Scientist: Which two sequences are we starting from?

Colleague: The target is a phage gp6-like head-tail connector protein from *Ligilactobacillus agilis*, possibly one domain of it, from a family that helps join a phage's head to its tail.
Target: MVTVEDLKNSLRIDNVEDDKLIQTFINSAESYIKSAVGKQADSLENDDRYKVAVIFLAGMYYQKRAETEVKIPYQIRSIIGQLQAEYQ
The binder is a nanobody, numbered sequentially along the chain rather than by an antibody scheme.
Starting binder: QVQLQESGGGLVQPGGSLRLSCAASGSSVAYAAIGWYRQAPGKQREPVAISASDEITAYAEPVKGRFTISRDNAQNKVYLQMNSLKPEDTAVYYCWLFDFRESSESWGQGTQVTVSS

Structure prediction before any mutation:
């Protein structure tokens, strides 16, 4: 399970002001990746690649929260593709 | 502006070890996601190790337990320690960095690793 502290450590955030917002972005990132993976998404919780992808996507949501569109880098799309292939 | 320069590739026998280094400039590895990708002849570039933080790191299944990614914030370098090398590990290895503040990614030029008798 990816936590607010995990994201704050990756982004070097030292305060608690955005904790609820960060949790919302984590939830959104998890929903996106689980939807892309499909039926076996519950098995993802212990996969390190899933955790990295969630942190990356939630971090991008946080940094670009004022923008209307967030482009997912190829490297993260590649990880999601591997998960889709393995957890179908 | 961000530049990544790999080193440490070469020819090694099966079962041997290599340590790849990646020197970064124009961005701090301390505030970045870092990774290593590889591309074997005739194949697509694939992730080998990606680290969002020291605690959140993922490895490709074929390299788990054999490869270790790390970073040295003081020297602004990224490393890949490769142990128990197999012929299947033969590829060009690329350093990768994503700067969260700039929302930008950067790639190195690649370093050749060849595992052969």
């Amino acid at each position: 399970m990816v936590t607010v502290e995990d994201l704050k450590n990756s982004l070097r955030i030292d305060n608690v002001e955005d904790d609820k917002l960060i949790q919302t972005f984590i939830n959104s990132a998890e929903s996106y990746i689980k939807s892309a993976v499909g039926k076996q998404a519950d098995s993802l919780e212990n996969d390190d690649r899933y955790k990295v992808a969630v942190i990356f996507l939630a971090g991008m949501y946080y940094q670009k929260r004022a923008e209307t569109e967030v482009k997912i880098p190829y490297q993260i799309r590649s990880i999601i593709g591997q998960l889709q292939a393995e957890y179908q | 502006q961000v530049q990544l320069q790999e080193s440490g590739g070469g020819l090694v026998q099966p079962g041997g070890s290599l340590r790849l280094s990646c020197a970064a400039s124009g961005s701090s590895v301390a505030y970045a996601a870092i990774g290593w990708y590889r591309q074997a002849p005739g194949k697509q570039r694939e992730p080998v190790a990606i680290s969002a933080s020291d605690e959140i790191t993922a490895y490709a299944e074929p390299v788990k337990g054999r490869f270790t990614i790390s970073r040295d914030n003081a020297q602004n370098k990224v490393y890949l320690q490769m142990n128990s090398l197999k012929p299947e590990d033969t590829a060009v290895y690329y350093c990768w960095l994503f700067d969260f503040r700039e929302s930008s990614e950067s790639w190195g030029q690649g370093t050749q690793v060849t595992v052969s008798s």

Scientist: Where does the binder sit, and how firm is any of this?

Colleague: It sits mostly on helices. The target offers a nonpolar patch, including Leu11, Val52, Ile55, Phe56, Met60 and Ile79, ringed by polar and charged residues such as Asp6, Arg12, Asp48, Arg49 and Lys64. A loop with Lys71 and Pro73 lies alongside. The structures and binding effects are all computed, not measured: plausible, but only predictions.

Scientist: The first step is A58Q, in CDR2. The binder's Ala58 rests against the target's Asp48, Arg49 and Val52. Is the substitution an upgrade over the parent sequence?

Colleague: No, it's a large predicted downgrade, so Ala58 stays. The model doesn't place Gln58 reliably, so there are no new contacts to read. One possible reason is that a polar amide is a poor neighbor for the nonpolar Val52.

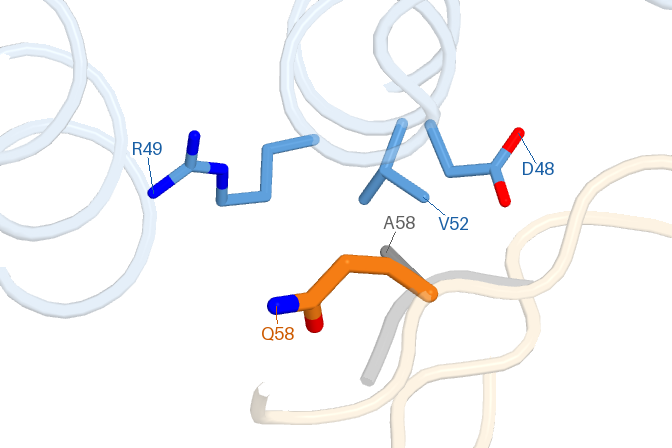
Close-up of A58Q, with the old side chain in gray, the new one in orange and the target's Asp48, Arg49 and Val52 in blue. Each close-up shows one of several predicted models, with close polar atoms joined by dashes; a bond that most other predictions lack is treated as absent in the text.

Scientist: Next come Y31I in CDR1 and S103T in CDR3, together. Tyr31 lies on the target's Arg12, and Ser103 has only slight contact with Lys64. How does binding shift, if at all?

Colleague: It isn't predicted to shift noticeably, and the parent sequence stands. Ile31 still covers Arg12. Thr103 now touches Met60, Gln63 and Lys64 and hydrogen-bonds to Lys64. Elsewhere, though, the binder's Glu105 loses its hydrogen bond to Gln75, which may offset that gain.

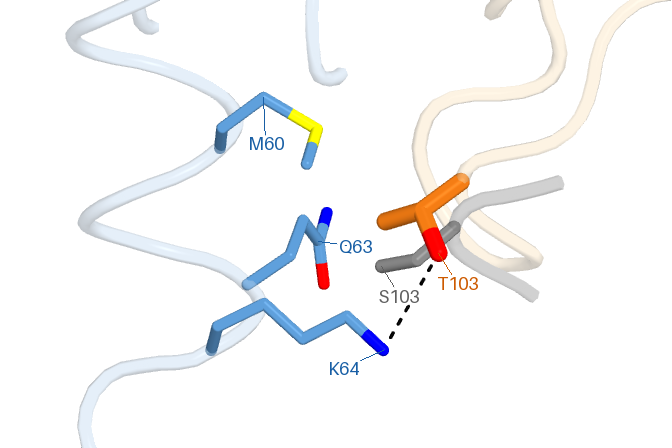
Close-up of S103T beside the target's Met60, Gln63 and Lys64.

Scientist: Then Y31R is paired with W96Q. Tyr31 is on Arg12 as before, and Trp96, in CDR3, lies against the target's Phe56 and Gln75. What does the pair do to the interaction?

Colleague: It's predicted to tighten it, so Arg31 and Gln96 both enter the parent sequence. That isn't obvious from the two positions themselves: Arg31 meets another arginine, and Gln96 keeps only a glancing contact with Gln75. The gains are in the framework, where Tyr37 reaches Tyr74, and Pro47 touches Ser78 and makes a backbone hydrogen bond to Gln82. Losing the bulky Trp96 may allow that, but the pair can't be split.

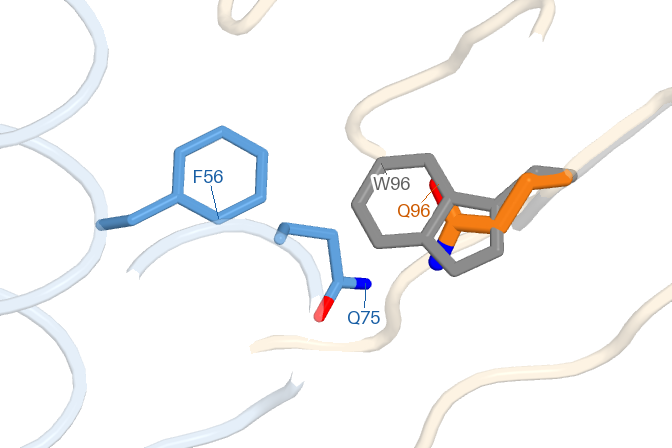
Close-up of W96Q beside the target's Phe56 and Gln75.

Scientist: On that new parent sequence, the step is I56L with F98Y. Ile56, in CDR2, touches the target's Asp6, Lys51, Val52 and Ile55. Phe98, in CDR3, touches Phe56, Pro73 and Gln75. Is this version the better binder?

Colleague: No, the two are predicted to be on par, and the parent sequence is kept. Leu56 gives up Asp6 but holds the rest, while Tyr98 adds Met60. Ile50 and Ala52 both lose touch with Phe56. The new side chains are close in size to the old ones, which fits a small effect.

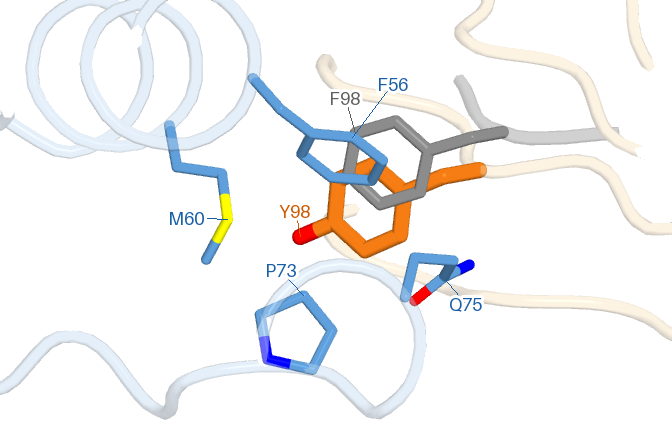
Close-up of F98Y beside the target's Phe56, Met60, Pro73 and Gln75.

Scientist: The next step joins R31W to A52N. Arg31 lies on Arg12, and the binder's Ala52, in CDR2, touches the target's Ile55 and Phe56. How does that change binding?

Colleague: It's predicted to erode it, so neither substitution is kept. Trp31 still covers Arg12. Asn52 hydrogen-bonds to the backbone of the target's Val52 and touches Val52 and Ile55, but it loses Phe56, as does Ile50. Swapping nonpolar contact for a polar group may cost more than the hydrogen bond returns, though Trp31 could share the blame.

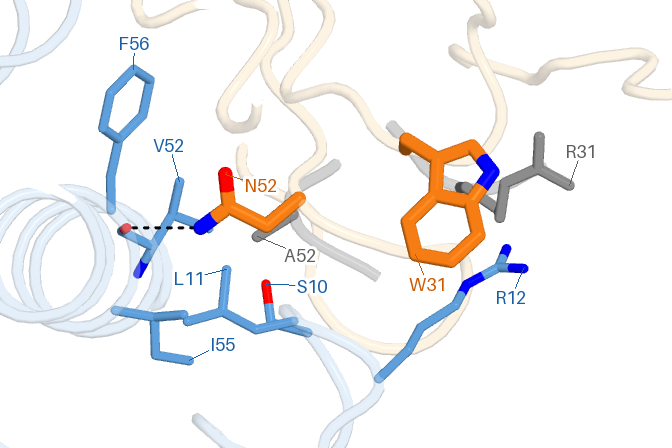
Close-up of A52N and R31W beside the target's Ser10, Leu11, Arg12, Val52, Ile55 and Phe56.

Scientist: Position 58 returns with A58M alone. Ala58 still touches Asp48, Arg49 and Val52. Upgrade or not?

Colleague: It's a predicted upgrade, and Met58 joins the parent sequence. Met58 keeps all three contacts and adds Ile79. Phe100 also gains Ser10 and a backbone hydrogen bond to Gln63, while Ala52 loses Phe56 and Phe98 loses Gln75. Gln58 was also longer than alanine, so length alone isn't the answer. A long side chain that is also nonpolar seems to suit Val52 and Ile79.

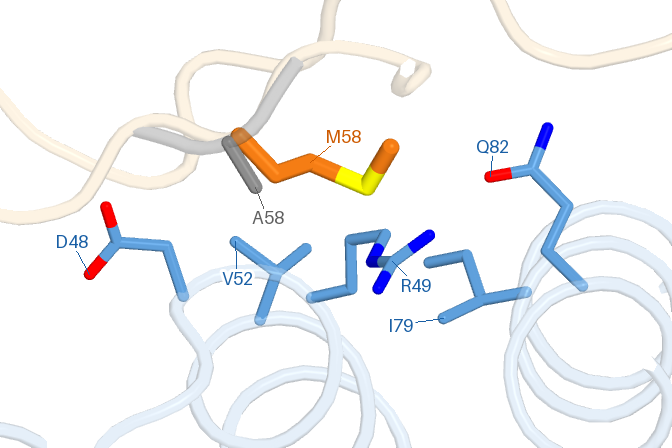
Close-up of A58M beside the target's Asp48, Arg49, Val52, Ile79 and Gln82.

Scientist: Now R31Y with T57K. Arg31 touches Arg12 despite their like charges, and Thr57, in CDR2, only grazes Asp48 and Val52. Which way does binding shift?

Colleague: Downward, by prediction, so Arg31 and Thr57 stay. Tyr31 still lies on Arg12, without the like charge, and Lys57 makes no more contact than threonine did. Phe100 loses Ile55, yet Ala52 gains a backbone hydrogen bond to Ser10, Gln96 touches Gln75 and Phe98 touches Met60. These contacts don't explain the drop.

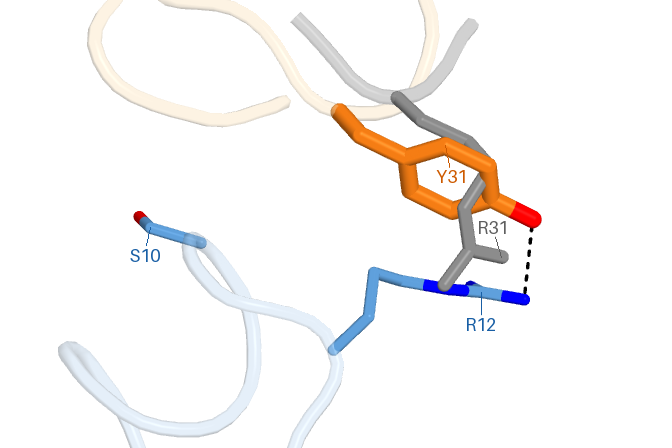
Close-up of R31Y beside the target's Ser10 and Arg12.

Scientist: A52V and F98N come together. Ala52 makes only light contact with Ser10, Ile55 and Phe56, and Phe98 lies on Phe56. What does the pair do to the interaction?

Colleague: It's predicted to tighten it by a large margin, and both substitutions are carried forward. The binder's Val52 makes a backbone hydrogen bond to Ser10 and lies against the target's Val52, Ile55 and Phe56. Asn98 stays on Phe56. Ser53 gains Ser10, and Phe100 gains Gly59 and Met60 but loses Ile55. A larger nonpolar side chain at 52 plausibly helps on this patch, but the share due to Asn98 is unknown.

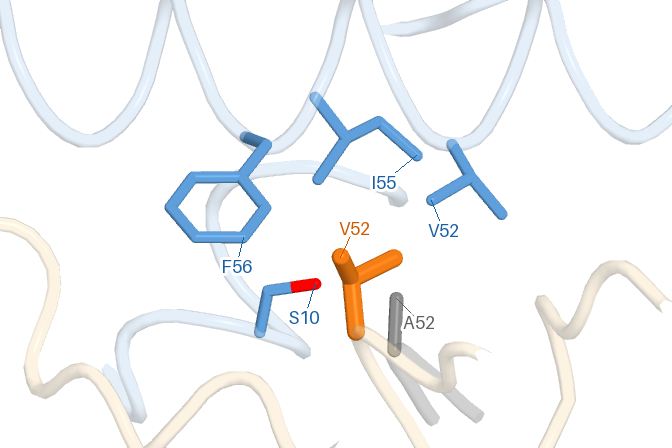
Close-up of A52V beside the target's Ser10, Val52, Ile55 and Phe56.

Scientist: Next, F100W and S103D, both in CDR3. Phe100 touches Leu11, Phe56, Gly59, Met60 and Gln63. Ser103 touches Lys71, and its side chain hydrogen-bonds to that residue's backbone. Does this make a better binder than the parent sequence?

Colleague: No, a poorer one by prediction, and the parent sequence is unchanged. Trp100 picks up Ser10 and Ile55 but loses Met60. Asp103 holds no steady contact, even with positively charged Lys71 nearby. Arg101 also loses a hydrogen bond to Gln63, and Glu105 loses Tyr74. The lost polar contacts may matter, but the two substitutions can't be separated.

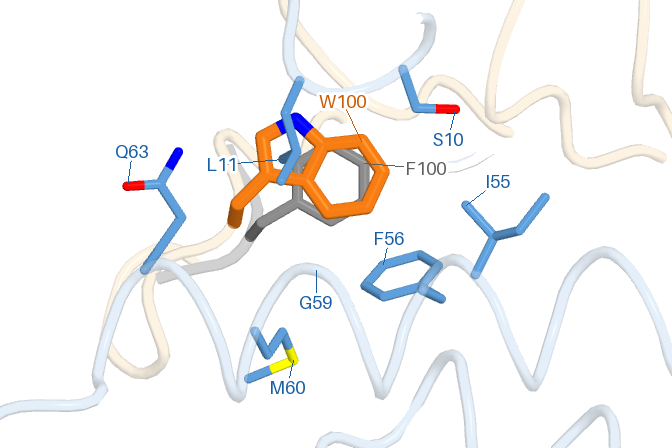
Close-up of F100W beside the target's Ser10, Leu11, Ile55, Phe56, Gly59, Met60 and Gln63.

Scientist: M58F and F100M follow. Met58 touches Asp48, Arg49, Val52 and Ile79, and Phe100 has the same five neighbors as before. How does binding change?

Colleague: It's predicted to be badly eroded, so Met58 and Phe100 remain. Phe58 loses Ile79, Met100 loses Gln63, and Pro47 loses its backbone hydrogen bond to Gln82. Ser103 gains a hydrogen bond to Lys64, and Glu105 a salt bridge with Arg77, but these evidently don't compensate. Each swap may give up a side chain that fits its own spot better, though the pair hides their shares.

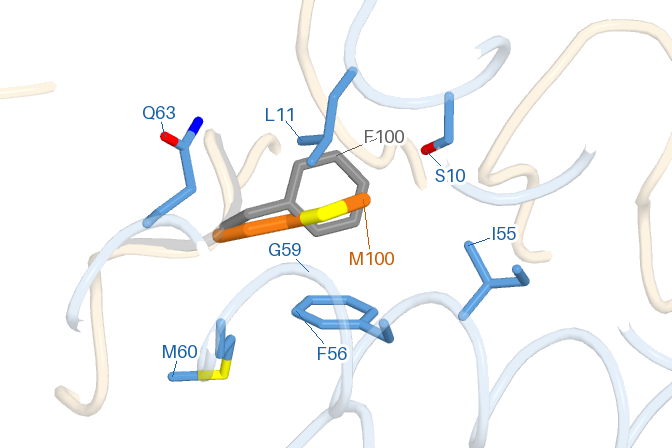
Close-up of F100M beside the target's Ser10, Leu11, Ile55, Phe56, Gly59, Met60 and Gln63.

Scientist: R31N is on its own this time, with Arg31 lying on Arg12. Is it an upgrade?

Colleague: No, it's a predicted downgrade, and Arg31 stays. Asn31 only skims Ser10 and Arg12. The binder's Val52 loses Phe56, Ser53 loses Ser10, and Arg101 loses a hydrogen bond to Gln63, against one new salt bridge from Glu105 to Arg77. The shorter side chain probably covers Arg12 too thinly.

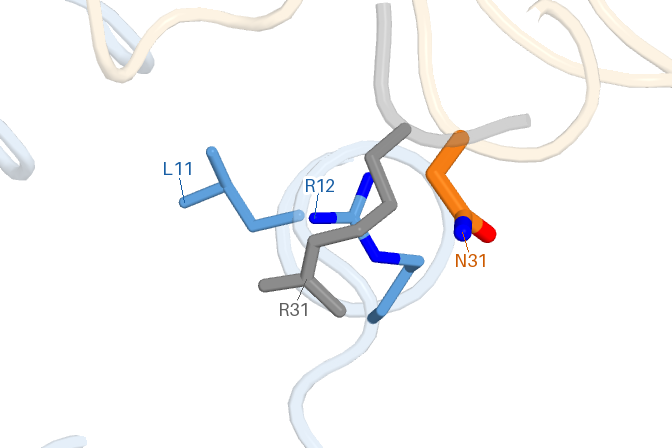
Close-up of R31N beside the target's Leu11 and Arg12.

Scientist: I50Y and E105F are next. Ile50, in CDR2, touches the target's Val52 and Ile79, and Glu105, in CDR3, touches Tyr74. Does binding shift?

Colleague: Sharply downward, by prediction, and neither is kept. The model gives no trustworthy placement for either new side chain, so the contacts can't say why. Tyrosine is bulkier than isoleucine and may crowd the spot, but that's a guess, and Phe105 may contribute.

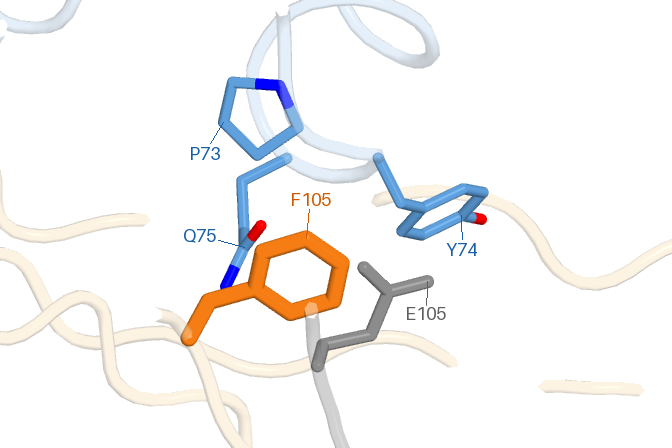
Close-up of E105F, laid onto the earlier design's pose, beside the target's Pro73, Tyr74 and Gln75.

Scientist: Then N98Y with F100Y. Asn98 lies on Phe56, and Phe100 keeps its five neighbors. What happens to the interaction?

Colleague: It's predicted to loosen greatly, so the parent sequence holds. Tyr98 adds Met60, and Tyr100 touches the same five residues as phenylalanine. Gln96 and Glu105 gain contacts with Gln75, and Ser103 gains one with Lys64, but Arg101 loses its contact and hydrogen bonds with Gln63. That loss may matter, as may an extra hydroxyl on a largely nonpolar patch.

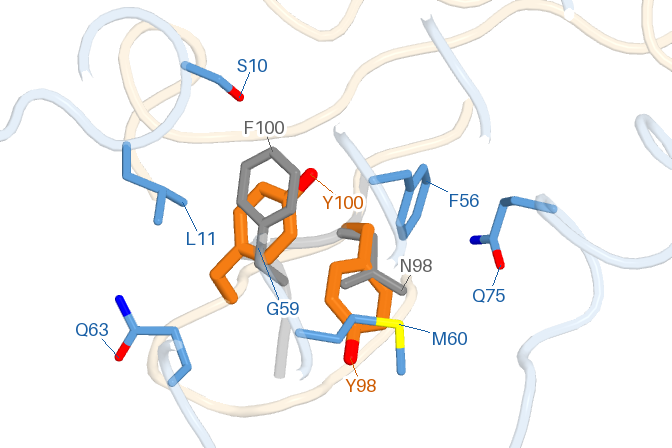
Close-up of F100Y and N98Y beside the target's Ser10, Leu11, Phe56, Gly59, Met60, Gln63 and Gln75.

Scientist: A30L in CDR1 comes with T57V. Ala30 makes a backbone hydrogen bond to Arg12, and Thr57 still only grazes Asp48 and Val52. Is this the better binder?

Colleague: No, they're predicted to be on par, and the parent sequence stays. Leu30 lies on Arg12 but no longer has the backbone hydrogen bond, a trade that may cancel out. Val57 touches as little as threonine did. Ser103 gains a hydrogen bond to Lys64.

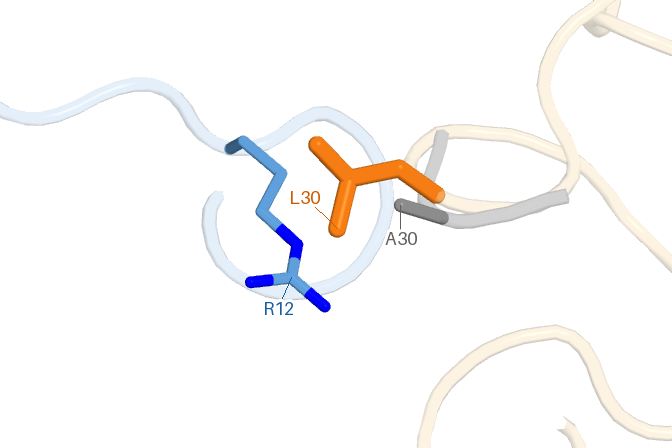
Close-up of A30L beside the target's Arg12.

Scientist: V52H is paired with F100L. The binder's Val52 has its backbone hydrogen bond to Ser10 and its contacts with Val52, Ile55 and Phe56. Phe100 is as before. How does binding change?

Colleague: It's predicted to erode severely, and both substitutions are dropped. His52 hydrogen-bonds to Ser10 and touches Ile55, but loses the target's Val52 and Phe56. Leu100 touches only Ser10 and Phe56, with a backbone hydrogen bond to Gln63. Lost nonpolar contact at both positions is the likely reason, in unknown proportions.

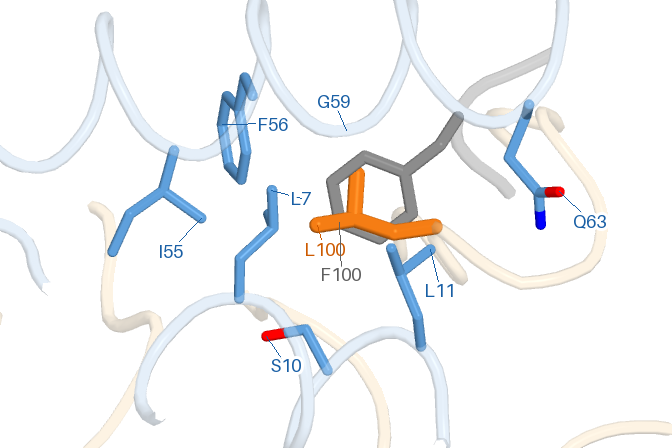
Close-up of F100L beside the target's Leu7, Ser10, Leu11, Ile55, Phe56, Gly59 and Gln63.

Scientist: The next step is R31L with R101K. Arg31 lies on Arg12. Arg101, in CDR3, touches Gln63, hydrogen-bonds to it and to its backbone, and makes a backbone hydrogen bond to Lys64. An upgrade?

Colleague: No, it's a sideways move by prediction, so both arginines stay. Leu31 still covers Arg12. Lys101 keeps its contact with Gln63 and the backbone hydrogen bond to Lys64, but loses the side-chain hydrogen bonds. What remains may be enough, or one substitution may mask the other.

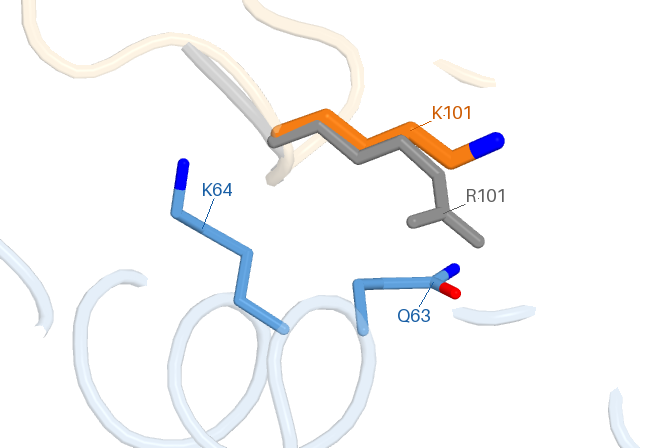
Close-up of R101K beside the target's Gln63 and Lys64.

Scientist: And F100N, alone, with Phe100 on Leu11, Phe56, Gly59, Met60 and Gln63?

Colleague: Binding is predicted to shift far downward, and Phe100 stays. Asn100 keeps Leu11 and Gln63, adding a backbone hydrogen bond to Gln63, but loses Phe56, Gly59 and Met60. Arg101 also loses its side-chain hydrogen bonds to Gln63. A small polar group probably can't replace an aromatic ring here.

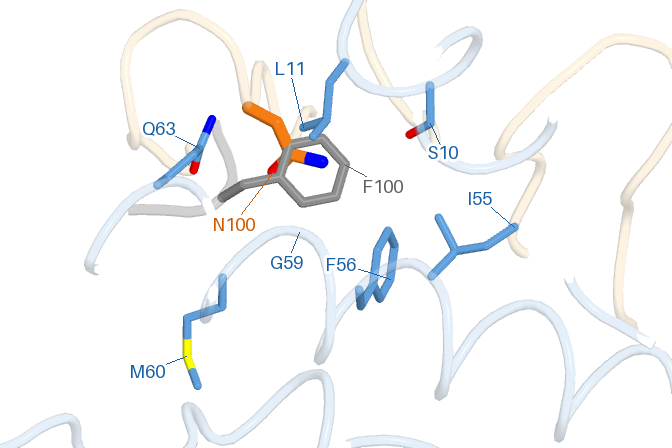
Close-up of F100N beside the target's Ser10, Leu11, Ile55, Phe56, Gly59, Met60 and Gln63.

Scientist: That was the last step. Which design comes out best?

Colleague: The parent sequence as it now stands, with Y31R, A52V, A58M, W96Q and F98N. It's predicted to bind far better than the start.
Best design: QVQLQESGGGLVQPGGSLRLSCAASGSSVARAAIGWYRQAPGKQREPVAISVSDEITMYAEPVKGRFTISRDNAQNKVYLQMNSLKPEDTAVYYCQLNDFRESSESWGQGTQVTVSS

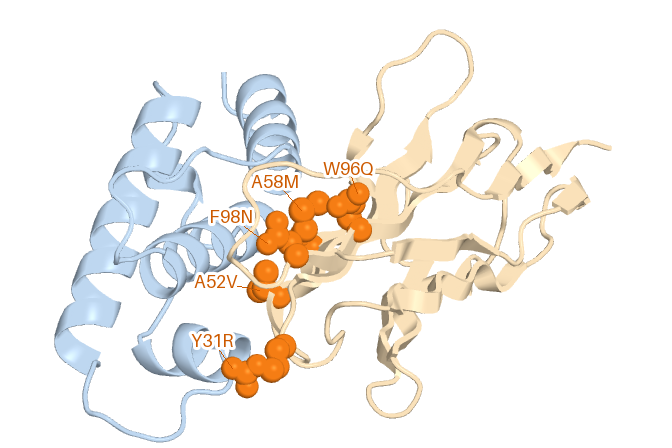
The whole final complex, with the target in pale blue, the binder in pale orange and the side chains that differ from the start as orange spheres.

Scientist: So what does this target want from a binder?

Colleague: Above all, the predictions favor phenylalanine at 100, over Leu11, Phe56, Gly59, Met60 and Gln63. All five replacements there fared worse; only asparagine was tested alone, so the other four verdicts are shared with a partner.

At 58, they favor a long, nonpolar methionine reaching Val52 and Ile79. Glutamine failed alone, and phenylalanine failed in a pair. At 52, valine looks best, with nonpolar bulk against Val52, Ile55 and Phe56. It arrived with Asn98, and polar asparagine and histidine fared worse, each in a pair.

At 31, the side chain should cover Arg12. Arginine is favored and asparagine is too slight, but leucine held level alongside R101K, so a positive charge isn't clearly required. Around the edge, Arg101 and Ser103 supply polar contacts to Gln63, Lys64 and Lys71, although Lys101 was tolerated in that same pair.

What to avoid is polar replacements facing the nonpolar patch, and trusting a new hydrogen bond or salt bridge to repay lost nonpolar contact. The roles of Gln96 and Asn98 remain open, since neither was tested alone.